Side-chain changes in a nanobody against serine acetyltransferase

The surface this nanobody covered on bacterial serine acetyltransferase was a mostly helical patch, with aliphatic side chains and a methionine alongside a tyrosine, a histidine and a lysine. All the structures and binding effects described here were computed, and none was measured.

Target sequence: MDVEAAFKGDPAAKSYAEVIAAYPSAYAVSTYRIAHVLYELGAPIAARIMSEHAKSKTGMDIHPGATIGCHFFIDHGTGVVIGETAVIGNRVKMYHGVTLGAFSNKQGRLDAGSKRHPTIEDDVTIYPNATILGGSTVIGEGSVIGGNVWLHQSVPPYSRVQITPPQLQVKHKDSESGSVDPAYDI

Starting nanobody: QVQLVESGGGSVQAGGSLRLSCAASGSTFGVFLFGWFRQAPGKEREGVAALYTPGGTTYYANSVKGRFTVSLDNAKNTVYLQMNSLKPEDTALYYCAAIAERIGSRGALRPFLYWGQGTQVTVSA

The predicted pose of the binder on its target:
């Protein structure tokens, strides 16, 4: 297919352009897949170079050591962190800002070869900015983790985890004391 | 598509030196990583050295640090592995690898990994 034809208002090109919004996530995951191959071939430094290259282009930090199943999807993607010993099943979807990290007392007490990052089972969805920590933490199959959840305990299959929204203070911006401080304007 | 052809392998006595070459041809636009790997008889293939073309940063396995040097001649699209102070345990089939960004079958930009056929290095005691 001619690239110029795709850019000149072809209806298929418009549908394709809408899918292009997901290119950074597809690039990050594809790069992870190759980096993981290098990691398994005993080239962890080359693998990490690849992951850093993808991170610089996409804002997604997927460690090449992670084990990730089929049909993994990241939406929006920026700020995703997936640690070295994370295990992710099939058909998992996650959003931007999600961290699969190590639950650590100052680096953990196990060596670098231990499982320090969580396990995400099949068909789990993780909404924006959730943080899931710990090598023994398992998010059960089919579960939904709500936005901004901070979690370090396992969750049974088919659970919904969400936080109670914080209370908001809403005031008119011209209310008293702080309303006139242009002195900080340089 | 990138084609990689290694050369410069051979037999050498311990303490000797060899320089491997990897000529990259075909569509080499978009290559951002070159790597050297090796596989000894009865062992798994392992990473030896890598060169990240943006900025030219190089990396080495601990087992070859200080003895091996990877470099790139952009004009010739050729990557070199200078191997000094060779040891019998360096005996292996050495492979060149390249990673290039391409438009994939679904129209998305993605990396592709290309391998050479390998060149034999034998180091005798």
């Amino acid at each position: 297919m001619d690239v110029e034809a795709a850019f000149k208002g072809d209806p298929a090109a418009k549908s394709y352009a809408e899918v292009i919004a997901a290119y950074p996530s597809a690039y990050a995951v594809s790069t992870y897949r190759i980096a993981h191959v290098l990691y398994e071939l005993g080239a962890p430094i080359a693998a990490r170079i690849m992951s850093e290259h993808a991170k610089s282009k996409t804002g997604m930090d997927i460690h090449p050591g992670a084990t990730i199943g089929c049909h993994f999807f990241i939406d929006h993607g920026t700020g995703v962190v997936i640690g070295e010993t994370a295990v992710i099943g099939n058909r998992v979807k996650m959003y931007h800002g999600v961290t699969l990290g190590a639950f650590s007392n100052k680096q953990g007490r196990l060596d670098a070869g231990s499982k320090r990052h969580p396990t995400i089972e099949d068909d789990v969805t993780i909404y924006p900015n959730a943080t899931i920590l710990g090598g023994s933490t398992v998010i059960g199959e089919g579960s939904v983790i709500g936005g901004n959840v901070w979690l370090h305990q396992s969750v049974p299959p088919y659970s919904r985890v969400q936080i109670t929204p914080p209370q908001l203070q809403v005031k008119h911006k011209d209310s008293e004391s702080g309303s006139v401080d242009p002195a900080y304007d340089i | 598509q990138v084609q990689l052809v290694e050369s410069g392998g051979g037999s050498v006595q311990a303490g000797g030196s060899l320089r491997l070459s990897c000529a990259a041809s075909g569509s080499t636009f978009g290559v951002f990583l070159f790597g050297w790997f090796r596989q000894a008889p009865g062992k798994e293939r392992e990473g030896v050295a890598a060169l990240y073309t943006p900025g030219g940063t190089t990396y080495y396995a601990n087992s070859v640090k200080g003895r091996f040097t990877v470099s790139l001649d952009n004009a010739k699209n050729t990557v070199y592995l200078q191997m000094n102070s060779l040891k019998p345990e360096d005996t292996a089939l050495y492979y060149c690898a390249a990673i290039a960004e391409r438009i994939g079958s679904r129209g998305a930009l993605r990396p592709f990994l290309y391998w050479g056929q390998g060149t034999q290095v034998t180091v005798s005691a």

Numbering is sequential along each chain and follows no antibody scheme. Each candidate was made from the baseline, meaning the best design up to that point.

In the L113E variant, binding was predicted to be far weaker than in the baseline. This CDR3 leucine had rested against the target's I34 and L38, and with glutamate the binder could not be placed reliably. The likely cost was putting a carboxylate beside hydrocarbon side chains that could not replace its surrounding water. Leucine stayed.

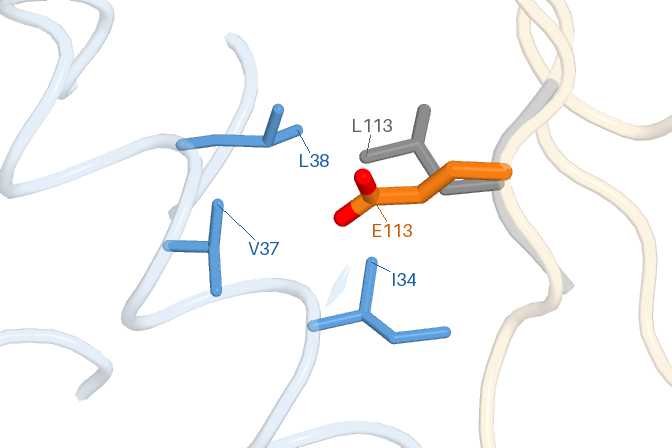
L113E laid onto the earlier pose, with the old side chain in gray, the new one in orange and target residues I34, V37 and L38 in blue. In every panel, a dashed line is a polar contact in that particular model; the text goes by what most predictions agree on, which may be fewer bonds.

Following L33V, the target was expected to be bound far worse than by the baseline. L33, in CDR1, had touched the target's I49, while the valine variant had no dependable binding geometry. Valine is also hydrophobic, but it is shorter and branches nearer the backbone, so reach or shape may have mattered. The change was dropped.

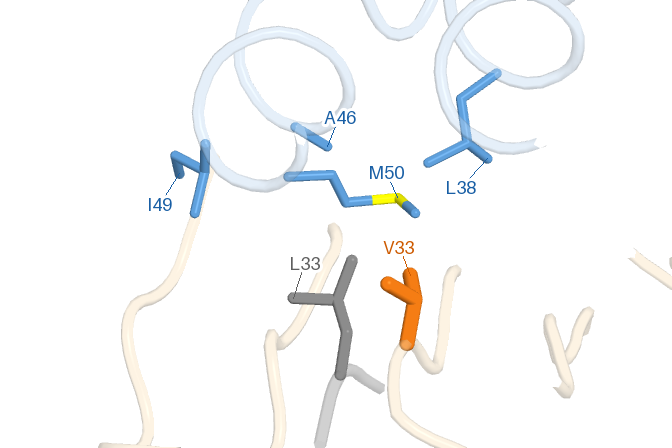
L33V with target residues L38, A46, I49 and M50.

Applied to this binder, I99V was predicted to be beneficial for binding. Valine kept this CDR3 position's contact with the target's M50, and the binder's L33 now reached M50 too. Removing a single carbon may have let the two loops settle more comfortably around the methionine. This candidate became the baseline.

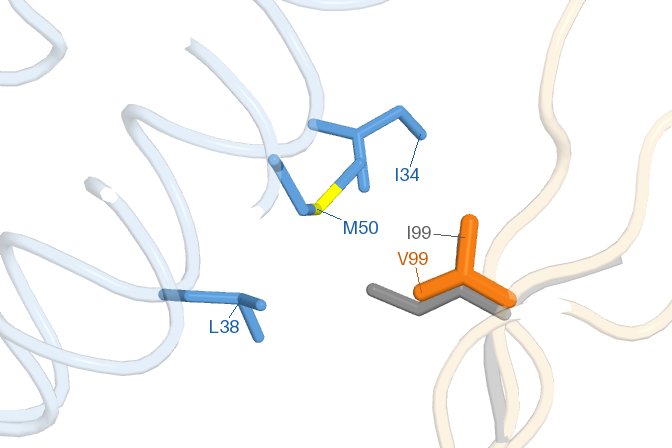
I99V with target residues I34, L38 and M50.

The E101S variant was expected to bind far less tightly than the baseline. The CDR3 glutamate had hydrogen-bonded to the target's Y27 and H53 and also lain against Y27. With serine, the arrangement of the complex became uncertain. Serine can form hydrogen bonds, but it is uncharged and was probably too short to span those partners. E101 was kept.

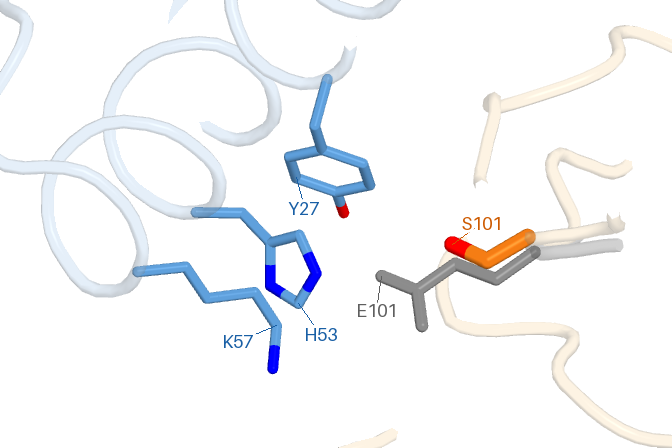
E101S laid onto the earlier pose, with target residues Y27, H53 and K57.

With I103L, the binder's modelled hold on the target was essentially unchanged. I103, in CDR3, had made no consistent contact, whereas leucine reached the target's V19. The pairing was chemically reasonable, but the added hydrophobic contact brought no clear benefit, and the baseline stood.

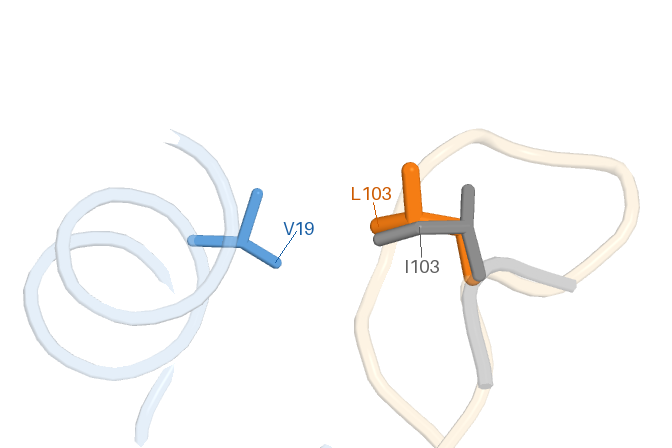
I103L near the target's V19, with the old binder laid onto the new pose.

With V99F, predicted binding went down sharply. Valine had sat against the target's M50, and the phenylalanine variant found no convincing placement. Since trimming isoleucine to valine had helped at this CDR3 position, a rigid aromatic ring was probably more than the space could take. V99 remained.

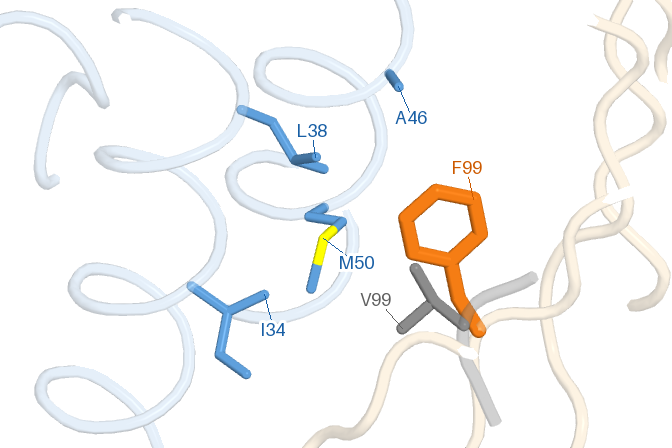
V99F with target residues I34, L38, A46 and M50.

In the F32K variant, the computed association was much weaker than in the baseline. The CDR1 phenylalanine had lain against the target's M50 and H53, and no trustworthy complex emerged with lysine. A flat ring suits both methionine and histidine, and a flexible, charged chain presumably could not provide the same surface. The candidate was set aside.

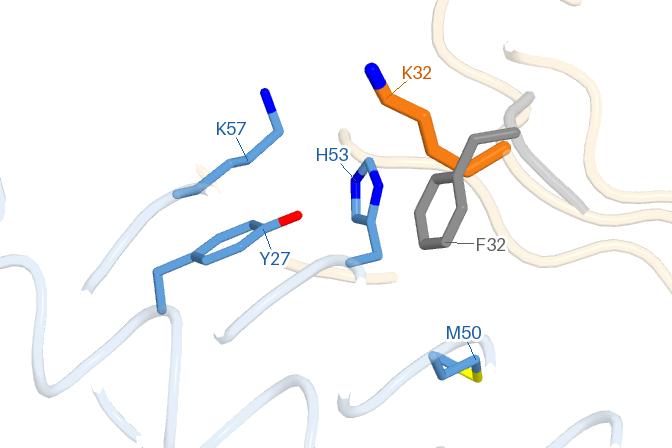
F32K laid onto the earlier pose, with target residues Y27, M50, H53 and K57.

Following V99Y, the target was predicted to be bound far worse than by the baseline. Where the CDR3 valine had made a defined contact with the target's M50, tyrosine left the binder's placement in doubt. This echoed phenylalanine and suggested that the trouble was bulk, with or without a hydroxyl. Valine was retained.

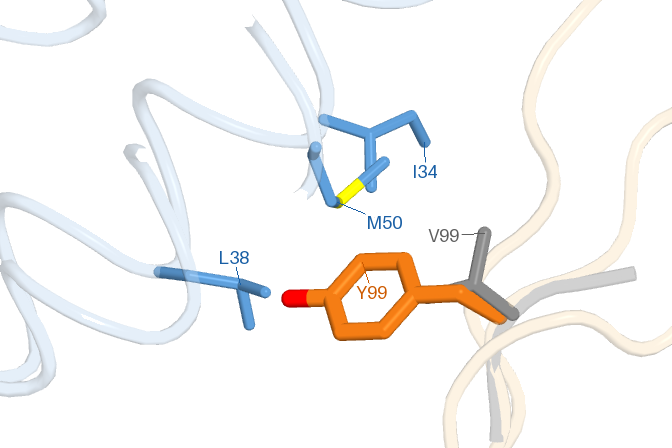
V99Y laid onto the earlier pose, with target residues I34, L38 and M50.

Applied to the baseline, Y52R was predicted to be detrimental to binding. The CDR2 tyrosine had contacted the target's I49 and H53 and formed a hydrogen bond with the histidine. Arginine kept only the I49 contact. Its long chain could evidently cover some hydrophobic surface, but losing H53 was a plausible cost, and the change was not kept.

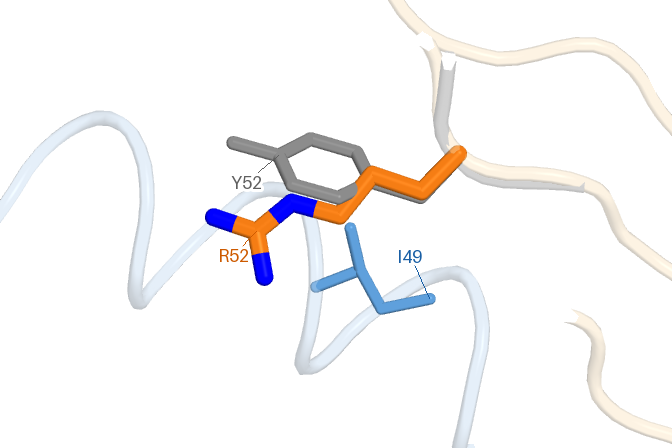
Y52R near the target's I49, with the old binder laid onto the new pose.

The L109Y variant was expected to bind about as well as the baseline. This CDR3 leucine had only grazed the target's Y27, and tyrosine made similarly faint contact with V19 and Y27. Neither side chain seemed engaged enough for the swap to matter, so leucine stayed.

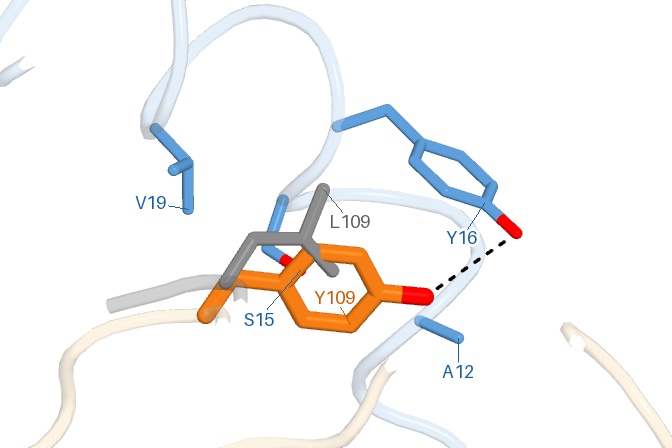
L109Y with target residues A12, S15, Y16 and V19, the old binder laid onto the new pose.

With R110L, the binder's predicted hold on the target tightened. The CDR3 arginine had brushed the target's Y27, S30 and I34, whereas leucine settled against A26 and the binder shifted its position. A compact hydrophobic side chain is a natural partner for an alanine methyl group, although the gain could also have come from removing the charge or from the shift itself. The baseline now carried I99V+R110L.

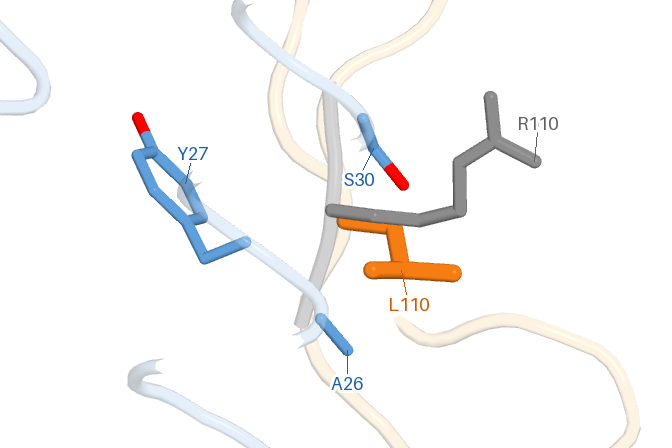
R110L with target residues A26, Y27 and S30, the old binder laid onto the new pose.

With P111T, computed binding more or less stayed put. The CDR3 proline had nestled against the target's Y27, S30, T31 and I34. Threonine kept S30, T31 and I34, adding a backbone hydrogen bond to S30 and a hydrogen bond to T31. The binder moved, and its L109 took up contact with Y27. The new bonds may only have repaid the cost of burying polar groups and losing proline's rigidity. Proline was retained.

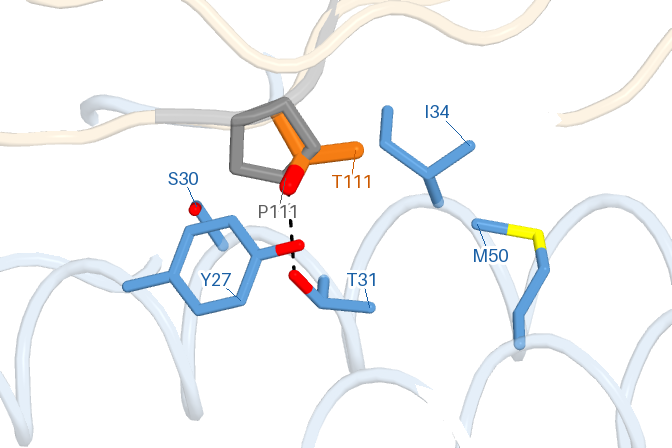
P111T with target residues Y27, S30, T31, I34 and M50, the old binder laid onto the new pose.

In the A108R variant, the modelled interaction was weaker than in the baseline. The baseline's CDR3 alanine had no persistent contact, while arginine lay along the target's Y23 and A26. However, the binder shifted, and its V99 lost a contact it had by then acquired with the target's I34. The new contacts may have come at the expense of a better fit elsewhere. The change was discarded.

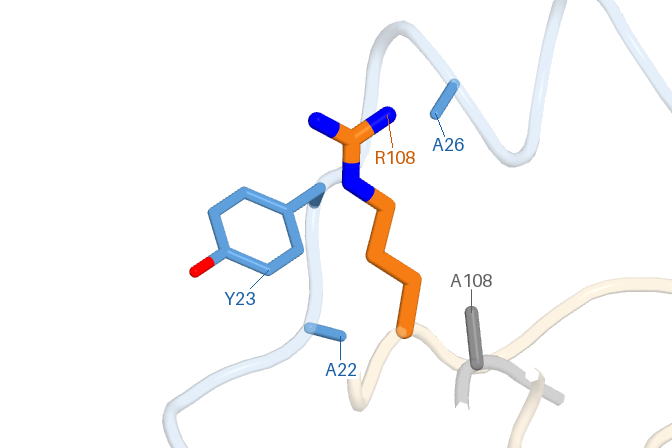
A108R with target residues A22, Y23 and A26.

Following V99R, the target was expected to be bound much worse than by the baseline. The CDR3 valine had fitted against the target's I34 and M50, and with arginine no reliable complex was found. Like the aromatic replacements, arginine was probably too large, with the added burden of a charge among nonpolar neighbours. V99 stayed.

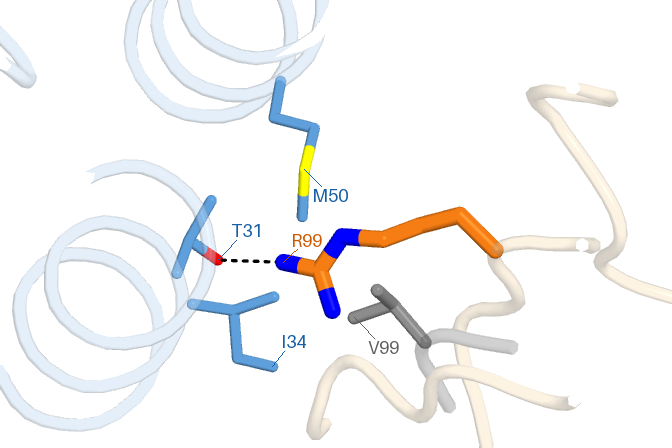
V99R with target residues T31, I34 and M50.

Applied to this binder, Y52W was predicted to harm binding. Tryptophan preserved this CDR2 position's contacts with the target's I49 and H53, but the hydrogen bond to H53 disappeared and the binder moved. Arginine had also lost that bond, which suggested a role for the tyrosine hydroxyl, though neither candidate separated it from side-chain shape. Tyrosine was kept.

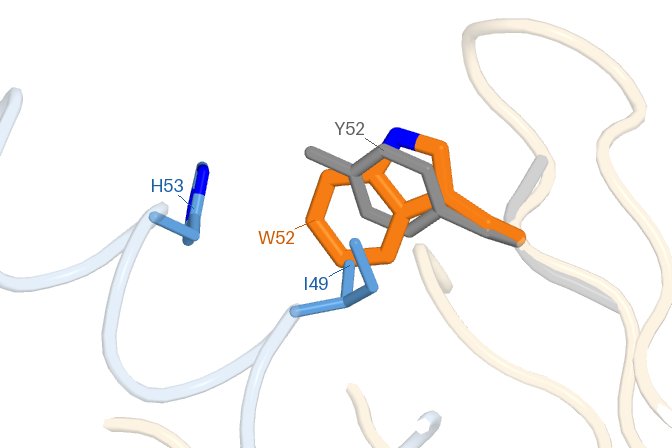
Y52W with target residues I49 and H53, the old binder laid onto the new pose.

The best design overall was I99V+R110L. It was predicted to bind far better than the starting nanobody, and its interface was modelled with confidence.

Final nanobody: QVQLVESGGGSVQAGGSLRLSCAASGSTFGVFLFGWFRQAPGKEREGVAALYTPGGTTYYANSVKGRFTVSLDNAKNTVYLQMNSLKPEDTALYYCAAVAERIGSRGALLPFLYWGQGTQVTVSA

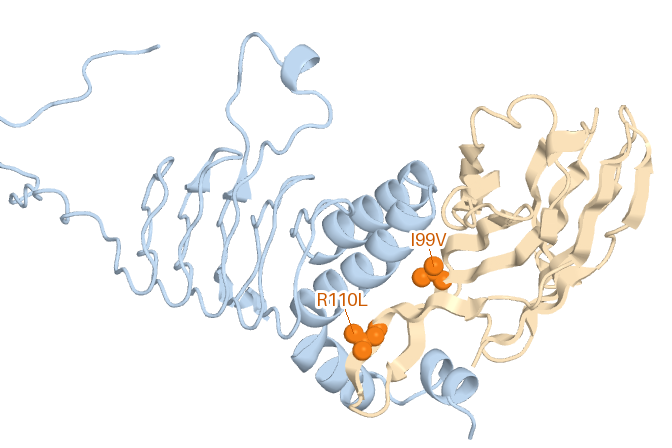
The whole final complex, with the target in pale blue, the binder in pale orange and the side chains from I99V+R110L as orange spheres.

Against this target, the predictions favored closely fitted hydrophobic side chains supported by well-placed polar ones. On the binder, that meant a small valine at 99 against the target's I34 and M50, leucine at 33 by M50, leucine at 113 by I34, leucine at 110 by A26, and phenylalanine at 32 across M50 and H53. The preferred polar partners were the binder's Y52, hydrogen-bonded to H53, and E101, which bonded to Y27 and H53 and formed a salt bridge with the target's K57 in the final model. The binder's F37, G47, Y59 and W115 also contacted the target but were never varied, while positions 103, 109 and 111 each tolerated the one alternative tried.

The predictions argued against bulk at 99, charge at 32, 99 or 113, shortening the side chain at 33 or 101, arginine at 108, and replacements at 52 that gave up the hydrogen bond. They favored a good fit across the whole patch over simply adding contacts.